# A nanobody against UPF0310 protein FH748_06585

The target was UPF0310 protein FH748_06585 from Balneolaceae: MNYWIIVASKDHMQDAKAGGFCQACHGKRWPLAKMNTGDGILFYSSKEKFSSGKSYQKFTAIGFVEDRVVYQPKINSDFNPYRRDIDFLDCEEVKIHPLLKKLHFVDNVNKWGYKLMNGFLEIDKHDFELIKSKMLTVH

The starting binder was a nanobody (VHH): QVQLVESGGGLVQSGDSLRLSCTASGRILRLSNVGWYRQAPGKRRELVADIYIAGIIDYADSVKGRFTISRDNTKDTVYLQMNSLKPEDTAVYYCNAYEVFEGAEYWGKGTQVTVSS

Folding the sequences together gives this model.
Amino acid sequence: MNYWIIVASKDHMQDAKAGGFCQACHGKRWPLAKMNTGDGILFYSSKEKFSSGKSYQKFTAIGFVEDRVVYQPKINSDFNPYRRDIDFLDCEEVKIHPLLKKLHFVDNVNKWGYKLMNGFLEIDKHDFELIKSKMLTVH
Amino acid sequence: QVQLVESGGGLVQSGDSLRLSCTASGRILRLSNVGWYRQAPGKRRELVADIYIAGIIDYADSVKGRFTISRDNTKDTVYLQMNSLKPEDTAVYYCNAYEVFEGAEYWGKGTQVTVSS
């Protein structure tokens, strides 16, 4: 089982969650093709809205890759993103800042956003379970 | 206001090499995830190679081992080195950039690459 972070604005993540899918790196195939059925997916939203630039900096969704290969829906002539279906869990949003010193993928707390700028990141089980424990904790 | 400009295209023979360059006004490429796309007559635009801010690189299967994407942030330039060119590589090559702070997408106007047999 592998674990991944996808970066998306909160509004784009909400659209993905409503549709039961993920997109990565502006609709590219290769990031999704690396995922296996049952892999863990975290959504990180640096911005609340794609167009506004307003900072959000939270993990906003969590789920697992469903048993369907990468597909490309025909939306229109100009935009045909690749998608992968996700079994989303009910969760709470979690701010990234309190976790920075505990996260293995954060090599330098002063440049913690660097790897997230790729929009797609593989993480280890420790980091996934840490973030998941905070997102699924009701109490 | 921001423009991506591709250069280095031309007419070459099969087996030759070309080096494409993508530059931008305003030093935007150093802050961008950048891709090269190509479109042959009668075909859809296809991704050729990607280079990401934190070092991820990906290639289409059809160009692996022949093409190399690279970035020089001091010159705000992204390159596509195309070796062992084939007639099937004939296309207009476009530079695409997603600037990660403002979230803006930019496209160049393209450069023609023609490979004769």
């Amino acid at each position: 089982m592998n674990y991944w972070i996808i970066v998306a604005s909160k509004d784009h993540m909400q659209d993905a969650k409503a549709g039961g899918f993920c997109q990565a790196c502006h609709g590219k195939r290769w990031p999704l093709a690396k995922m296996n059925t049952g892999d863990g997916i975290l959504f990180y939203s640096s911005k609340e809205k794609f167009s506004s630039g307003k900072s959000y900096q939270k993990f906003t969704a969590i789920g697992f890759v469903e048993d369907r290969v990468v597909y490309q829906p025909k939306i229109n002539s100009d935009f045909n993103p690749y998608r992968r279906d996700i079994d989303f869990l009910d969760c709470e949003e979690v701010k990234i800042h309190p976790l920075l010193k505990k996260l293995h993928f954060v090599d330098n707390v002063n440049k913690w956003g660097y790897k997230l700028m790729n929009g797609f990141l593989e993480i280890d089980k420790h980091d996934f379970e840490l973030i998941k424990s905070k997102m699924l904790t009701v109490h | 206001q921001v423009q991506l400009v591709e250069s280095g295209g031309g007419l070459v023979q099969s087996g030759d090499s070309l080096r494409l360059s993508c530059t931008a006004s305003g030093r935007i490429l150093r802050l961008s995830n950048v891709g090269w796309y190509r479109q042959a007559p009668g075909k859809r635009r296809e991704l050729v190679a990607d280079i990401y801010i934190a070092g991820i690189i990906d290639y289409a299967d059809s160009v692996k081992g022949r093409f190399t994407i690279s970035r020089d942030n001091t010159k705000d330039t992204v390159y596509l080195q195309m070796n062992s060119l084939k007639p099937e590589d004939t296309a207009v090559y476009y530079c695409n950039a997603y600037e990660v702070f403002e979230g803006a997408e930019y496209w160049g106007k393209g450069t023609q690459v023609t490979v004769s047999s």

Binding was never measured, and every structure and outcome described here came from a computational prediction. Residues are numbered sequentially along each chain, without an antibody numbering scheme.

On one side of the site, the target presented the loop residues Cys25, His26 and Lys28, with Trp30 in a helix. On the other were helical Tyr114 and Met117, followed by Asn118 in a loop. The binder's CDR2 spanned both stretches, while its CDR3 placed Tyr98 against target His26 and Phe101 against target Met117. Binder Asn33, in CDR1, hydrogen-bonded to the Met117 backbone, and framework Leu47 rested on target Lys28.

Each mutant was made from, and compared with, the best design so far, called the reference. At first this was the starting nanobody.

## CDR2 across target Lys28, Trp30 and Asn118

The mutant I53L+I56F was predicted to be strongly deleterious. In the reference, binder Ile53 lay against target Met117 and made a backbone hydrogen bond to Tyr114, while binder Ile56 touched target Trp30 and Asn118. The mutant could not be placed reliably on the target. Both new side chains were still hydrophobic, so shape may have been the problem: leucine branches farther from the backbone than isoleucine, and phenylalanine is larger. Neither change could be blamed individually, and both were dropped.

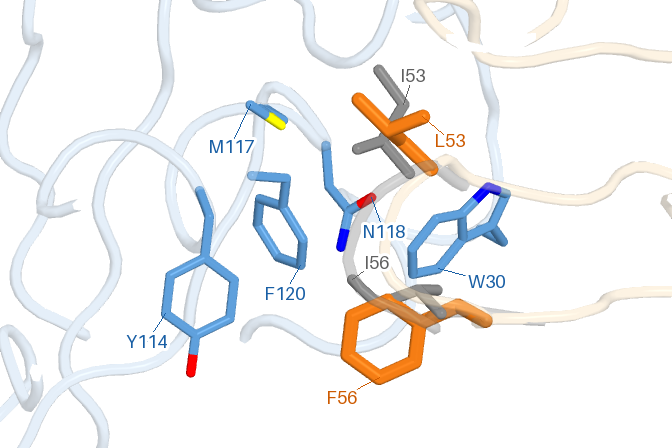
I53L+I56F is shown with the old side chains in gray, the new ones in orange, and target Trp30, Tyr114, Met117, Asn118 and Phe120 in blue. Throughout, dashed lines are the polar contacts of just the one model drawn; the text counts only contacts that most of the models share.

For Y52D, the prediction was a large deleterious effect. Binder Tyr52 had nestled against target Cys25, Trp30 and Asn118 and hydrogen-bonded to Lys28, linking the two sides of the site. With aspartate, no dependable complex emerged. A short carboxylate probably could not fill the space left by the ring, and its charge would be costly to shield from water.

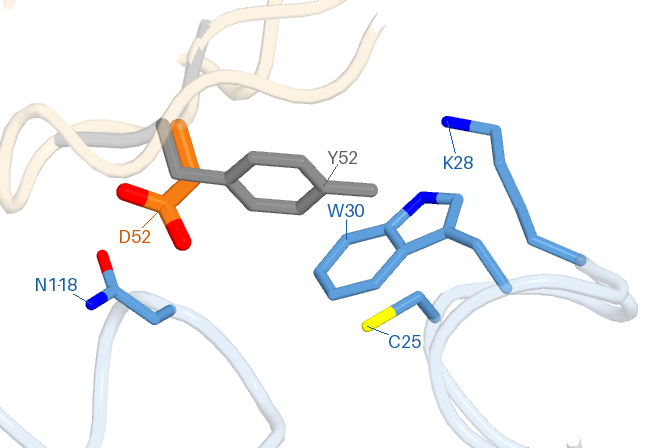
Y52D is laid onto the reference pose beside target Cys25, Lys28, Trp30 and Asn118.

D50N was also predicted to be severely deleterious. Binder Asp50 had lain against target Lys28, formed a salt bridge with it, and hydrogen-bonded to Trp30. The mutant's position on the target was uncertain. Asparagine is nearly the same size as aspartate but uncharged, which suggests that the negative charge opposite Lys28 was what mattered. The reference kept both Asp50 and Tyr52.

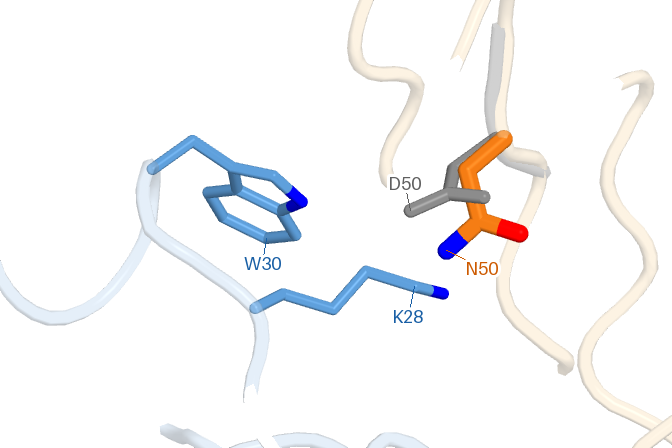
D50N is overlaid on the reference pose, with target Lys28 and Trp30.

## CDR3 at target His26

The change Y98M came out as roughly neutral in the prediction. Methionine leaned on target His26 as binder Tyr98 had, so an aromatic ring appeared dispensable there. Elsewhere, binder Tyr52 took over from Asp50 in hydrogen-bonding to target Trp30, and binder Phe101 gained contact with target Ser46 and Gly113. The backbone bond from binder Ile53 to target Tyr114 disappeared. These gains and losses may have offset each other, and Tyr98 stayed.

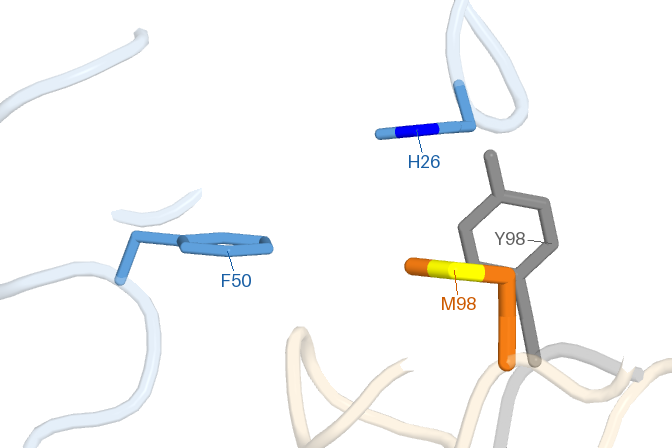
Y98M appears with target His26 and Phe50.

## The middle of CDR2, and positions in CDR3

G55R+E102G had a strongly deleterious predicted effect. Binder Gly55 in CDR2 had only grazed target Asn118, and binder Glu102 in CDR3 had only brushed target Lys47. Such light contacts did not explain why the mutant lacked a credible binding arrangement. The pair altered both charge and backbone flexibility, but their contributions could not be separated, and neither was kept.

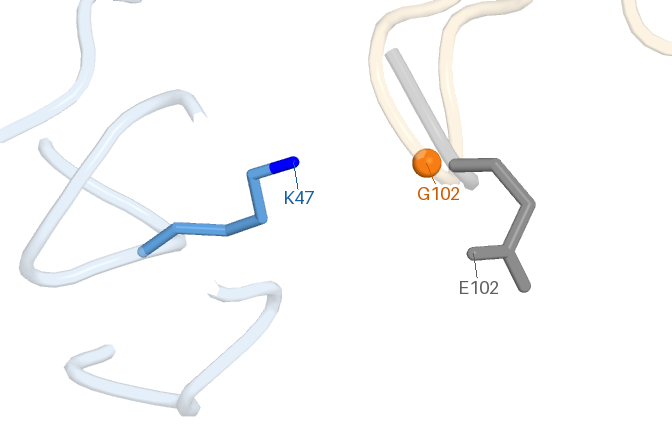
The E102G change is laid onto the reference pose near target Lys47.

On its own, G55Y was predicted to be highly deleterious. Glycine's faint contact with target Asn118 gave way to a complex too uncertain to interpret. Glycine can adopt backbone angles that strain other residues, so position 55 may have mattered more for the shape of CDR2 than for touching the target.

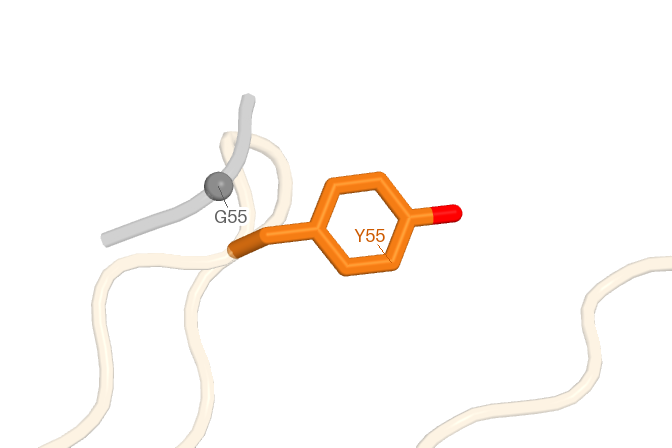
G55Y is shown with no target residue near enough to be drawn.

Combining Y52F+G55S gave a strongly deleterious prediction, again without a trustworthy placement. Phenylalanine retained the ring that had met target Cys25, Trp30 and Asn118, but lacked the hydroxyl available for hydrogen bonding to Lys28. It would be tempting to blame that hydroxyl, yet the loss of binder Gly55 could have been enough by itself.

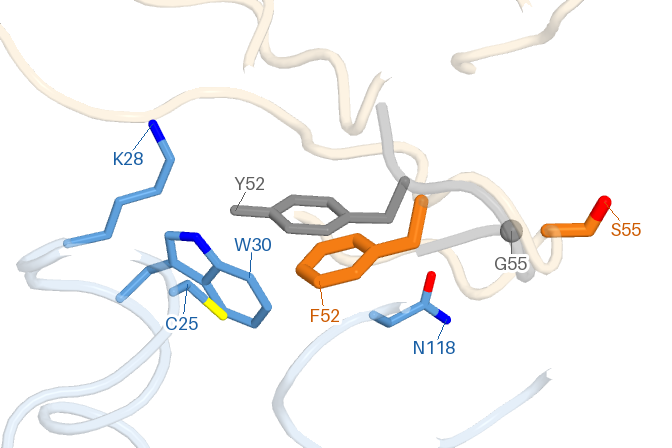
Y52F+G55S is shown with target Cys25, Lys28, Trp30 and Asn118.

The mutant Y52K+Y98H was predicted to be deleterious by a wide margin. It altered both the binder ring beside target Trp30 and the one against target His26, and no reliable new contacts could be assigned. Lysine would have brought a positive charge near target Lys28, a plausible penalty, although the histidine could also have contributed. The starting nanobody remained the reference.

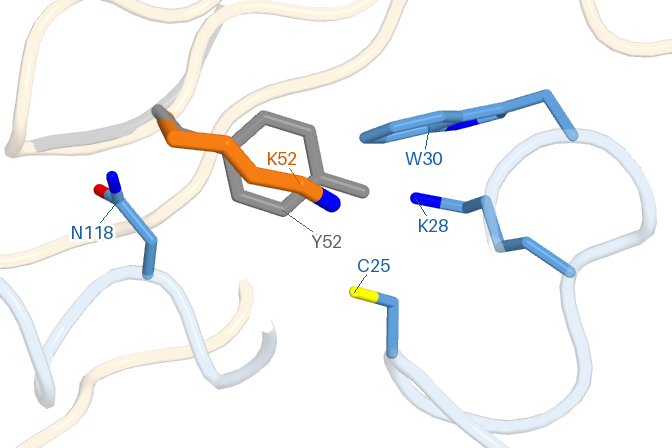
The Y52K change is superimposed on the reference pose among target Cys25, Lys28, Trp30 and Asn118.

## CDR3 along target Ser9, His12 and His26

G103E was predicted to be beneficial. Binder Gly103 had made only glancing contact with target Lys47 and Phe50. Glutamate reached farther, hydrogen-bonding to the backbone and side chain of target Ser9 and to His12, and lying against Ser9 and Phe50. A carboxylate is a good hydrogen-bond acceptor, and these gains apparently outweighed the nearby negative charge of target Asp11.

Other hydrogen bonds shifted too. Binder Asn33 moved from the backbone of target Met117 to that of Asn118, and framework Tyr37 gained a bond to target Lys28. Binder Tyr52 switched from Lys28 to Trp30, which lost its bond to binder Asp50. This mutant became the reference.

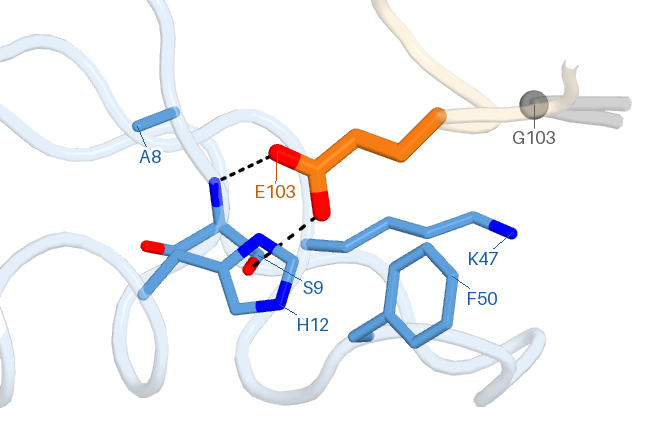
G103E is shown with target Ala8, Ser9, His12, Lys47 and Phe50.

With Y98L, the predicted effect was strongly deleterious. Leucine preserved the contact with target His26 and added Cys25, so local contacts did not account for the result. Farther away, binder Tyr37 lost its bond to target Lys28, and binder Phe101 lost contact with target Gly113. Since flexible methionine had been tolerated in the earlier reference, leucine's branched shape may have fitted poorly and shifted its neighbours. Tyr98 was retained.

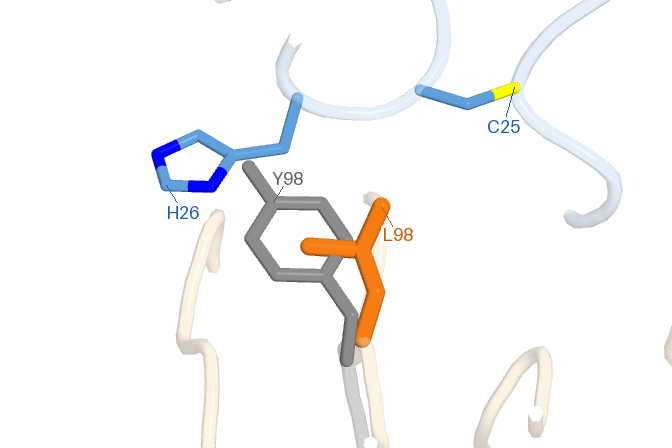
Y98L appears beside target Cys25 and His26.

## CDR1 and CDR2 outside the contact surface

The CDR1 change L29F was beneficial in the prediction. Neither leucine nor phenylalanine at this binder position touched the target consistently, although binder Asn33 regained its hydrogen bond to the backbone of target Met117. The larger ring may have helped to settle CDR1, but direct contacts offered no explanation. L29F was carried forward alongside G103E.

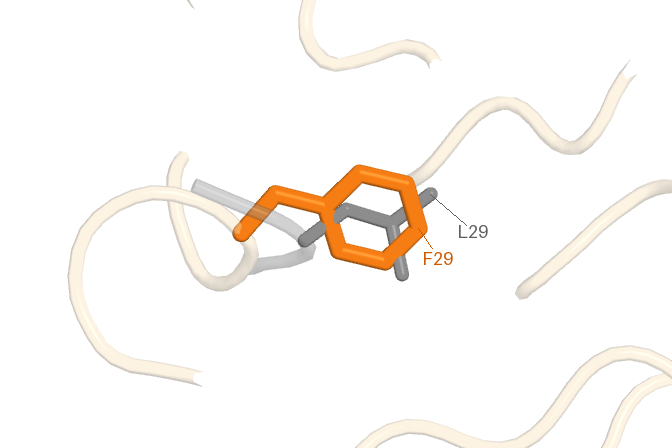
L29F is shown with no target residue within drawing distance.

A deleterious effect was predicted for I57T. Binder position 57 had no lasting target contact before or after. The bond from binder Asn33 to target Met117 was lost, binder Leu31 came against Met117, and binder Arg44 approached the like charge of target Lys74. A smaller, polar threonine may have supported CDR2 less well from within the nanobody. The change was discarded.

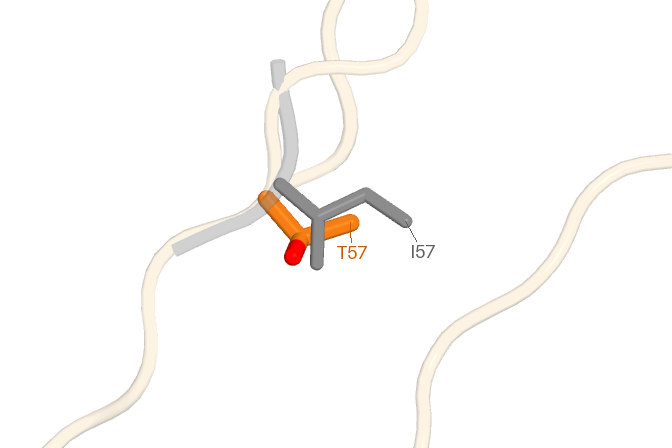
I57T is shown without target residues, as none lay close enough.

## CDR2 beside target Tyr114, Asn118 and Trp30

A54G was predicted to be deleterious. Binder Ala54 had touched target Tyr114 and made a backbone hydrogen bond to Asn118, and glycine kept only the bond. Binder Tyr52 also lost contact with Asn118, and binder Asn33 lost its bond to Met117. New contacts from binder Leu31 to target Met117 and from binder Arg44 to the backbone of target Ser77 evidently did not compensate. Even a methyl group seemed useful here, for packing or for restraining the loop, and the reference was unchanged.

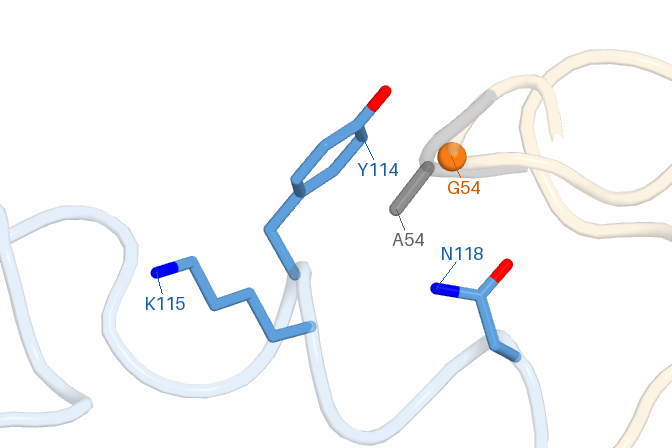
A54G is shown with target Tyr114, Lys115 and Asn118.

Together, V34M+A54L gave a beneficial prediction. Binder position 34, in CDR1, made no persistent target contact with either residue. Leu54 kept the backbone bond to target Asn118 and extended its packing from Tyr114 to Lys115 and Asn118. In exchange, binder Ile53 lost its packing and backbone bond with Tyr114, and binder Asn33 lost its bond to Met117. Leucine suits a tyrosine ring and the hydrocarbon part of a lysine, making it a plausible contributor, but neither change was tested alone. Both entered the reference.

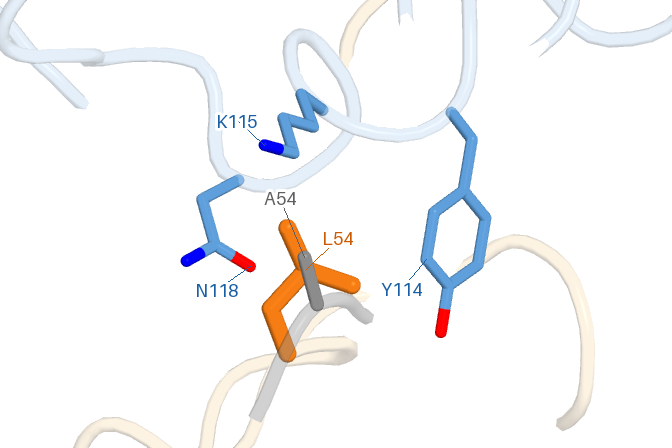
The A54L change appears with target Tyr114, Lys115 and Asn118.

From this reference, L54G was predicted to be deleterious. The backbone bond to target Asn118 survived, but the side-chain contacts with Tyr114, Lys115 and Asn118 vanished. Binder Leu31 and Ile53 gained contact with target Met117 and Tyr114, respectively, without making up the loss. Glycine had now fared worse than both alanine and leucine, supporting a role for nonpolar packing here. Leu54 stayed.

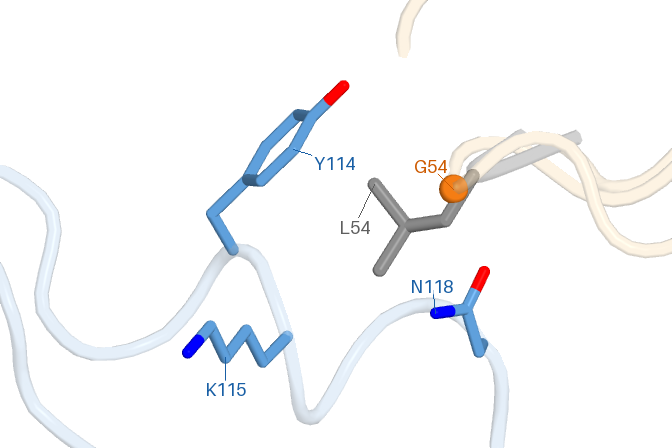
L54G is shown next to target Tyr114, Lys115 and Asn118.

The prediction for Y52M was deleterious. Methionine still touched target Cys25, Trp30 and Asn118, and binder Asp50 gained packing against target Lys28, but the hydrogen bond from binder Tyr52 to Trp30 was gone. Hydrophobic bulk thus seemed to do only part of the job of a rigid ring bearing a hydroxyl. The penalty was smaller than for aspartate, though against a different reference, and tyrosine was kept.

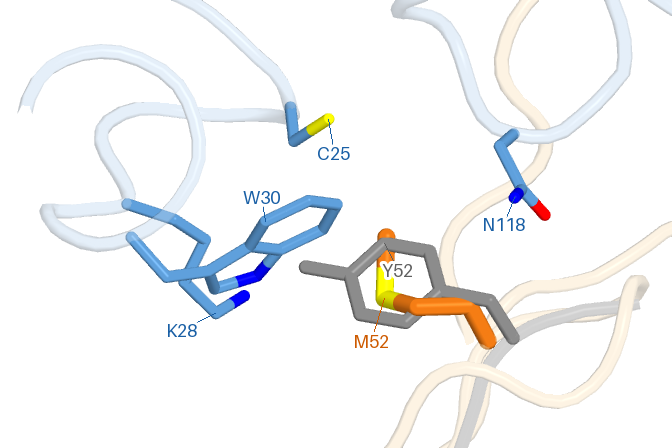
Y52M is shown among target Cys25, Lys28, Trp30 and Asn118.

## The interface as a whole

The best design carried L29F+V34M+A54L+G103E. Together these changes were predicted to be strongly beneficial relative to the start, and the interface was modelled with confidence.

Its sequence was: QVQLVESGGGLVQSGDSLRLSCTASGRIFRLSNMGWYRQAPGKRRELVADIYILGIIDYADSVKGRFTISRDNTKDTVYLQMNSLKPEDTAVYYCNAYEVFEEAEYWGKGTQVTVSS

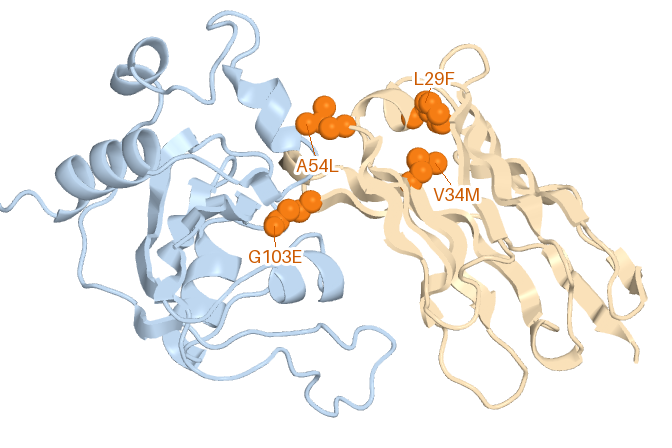
The whole final complex is shown with the target in pale blue, the binder in pale orange, and the side chains that differ from the start as orange spheres.

The predictions favored a binder anchored by CDR2, with negatively charged Asp50 opposite target Lys28 and Tyr52 providing both packing and a hydrogen bond at target Trp30. Around these sat aliphatic side chains: Ile53 on target Met117, Leu54 on target Tyr114 and Lys115, and Ile56 on Trp30. In CDR3, they favored tyrosine or methionine at position 98 against target His26, and glutamate at 103 to accept hydrogen bonds from target Ser9 and His12. Binder Val100 and Phe101 covered target Val7 and Met117, though neither was varied. Away from the target, Phe29 and Ile57 were preferred, while the separate value of Met34 remained unknown.

The predictions argued against neutralizing binder Asp50, replacing Tyr52 with aspartate or methionine, shrinking position 54 to glycine, or placing threonine at 57 or leucine at 98. They also disfavored I53L+I56F and every mutant that replaced Gly55, so even conservative swaps and lightly contacting positions called for caution.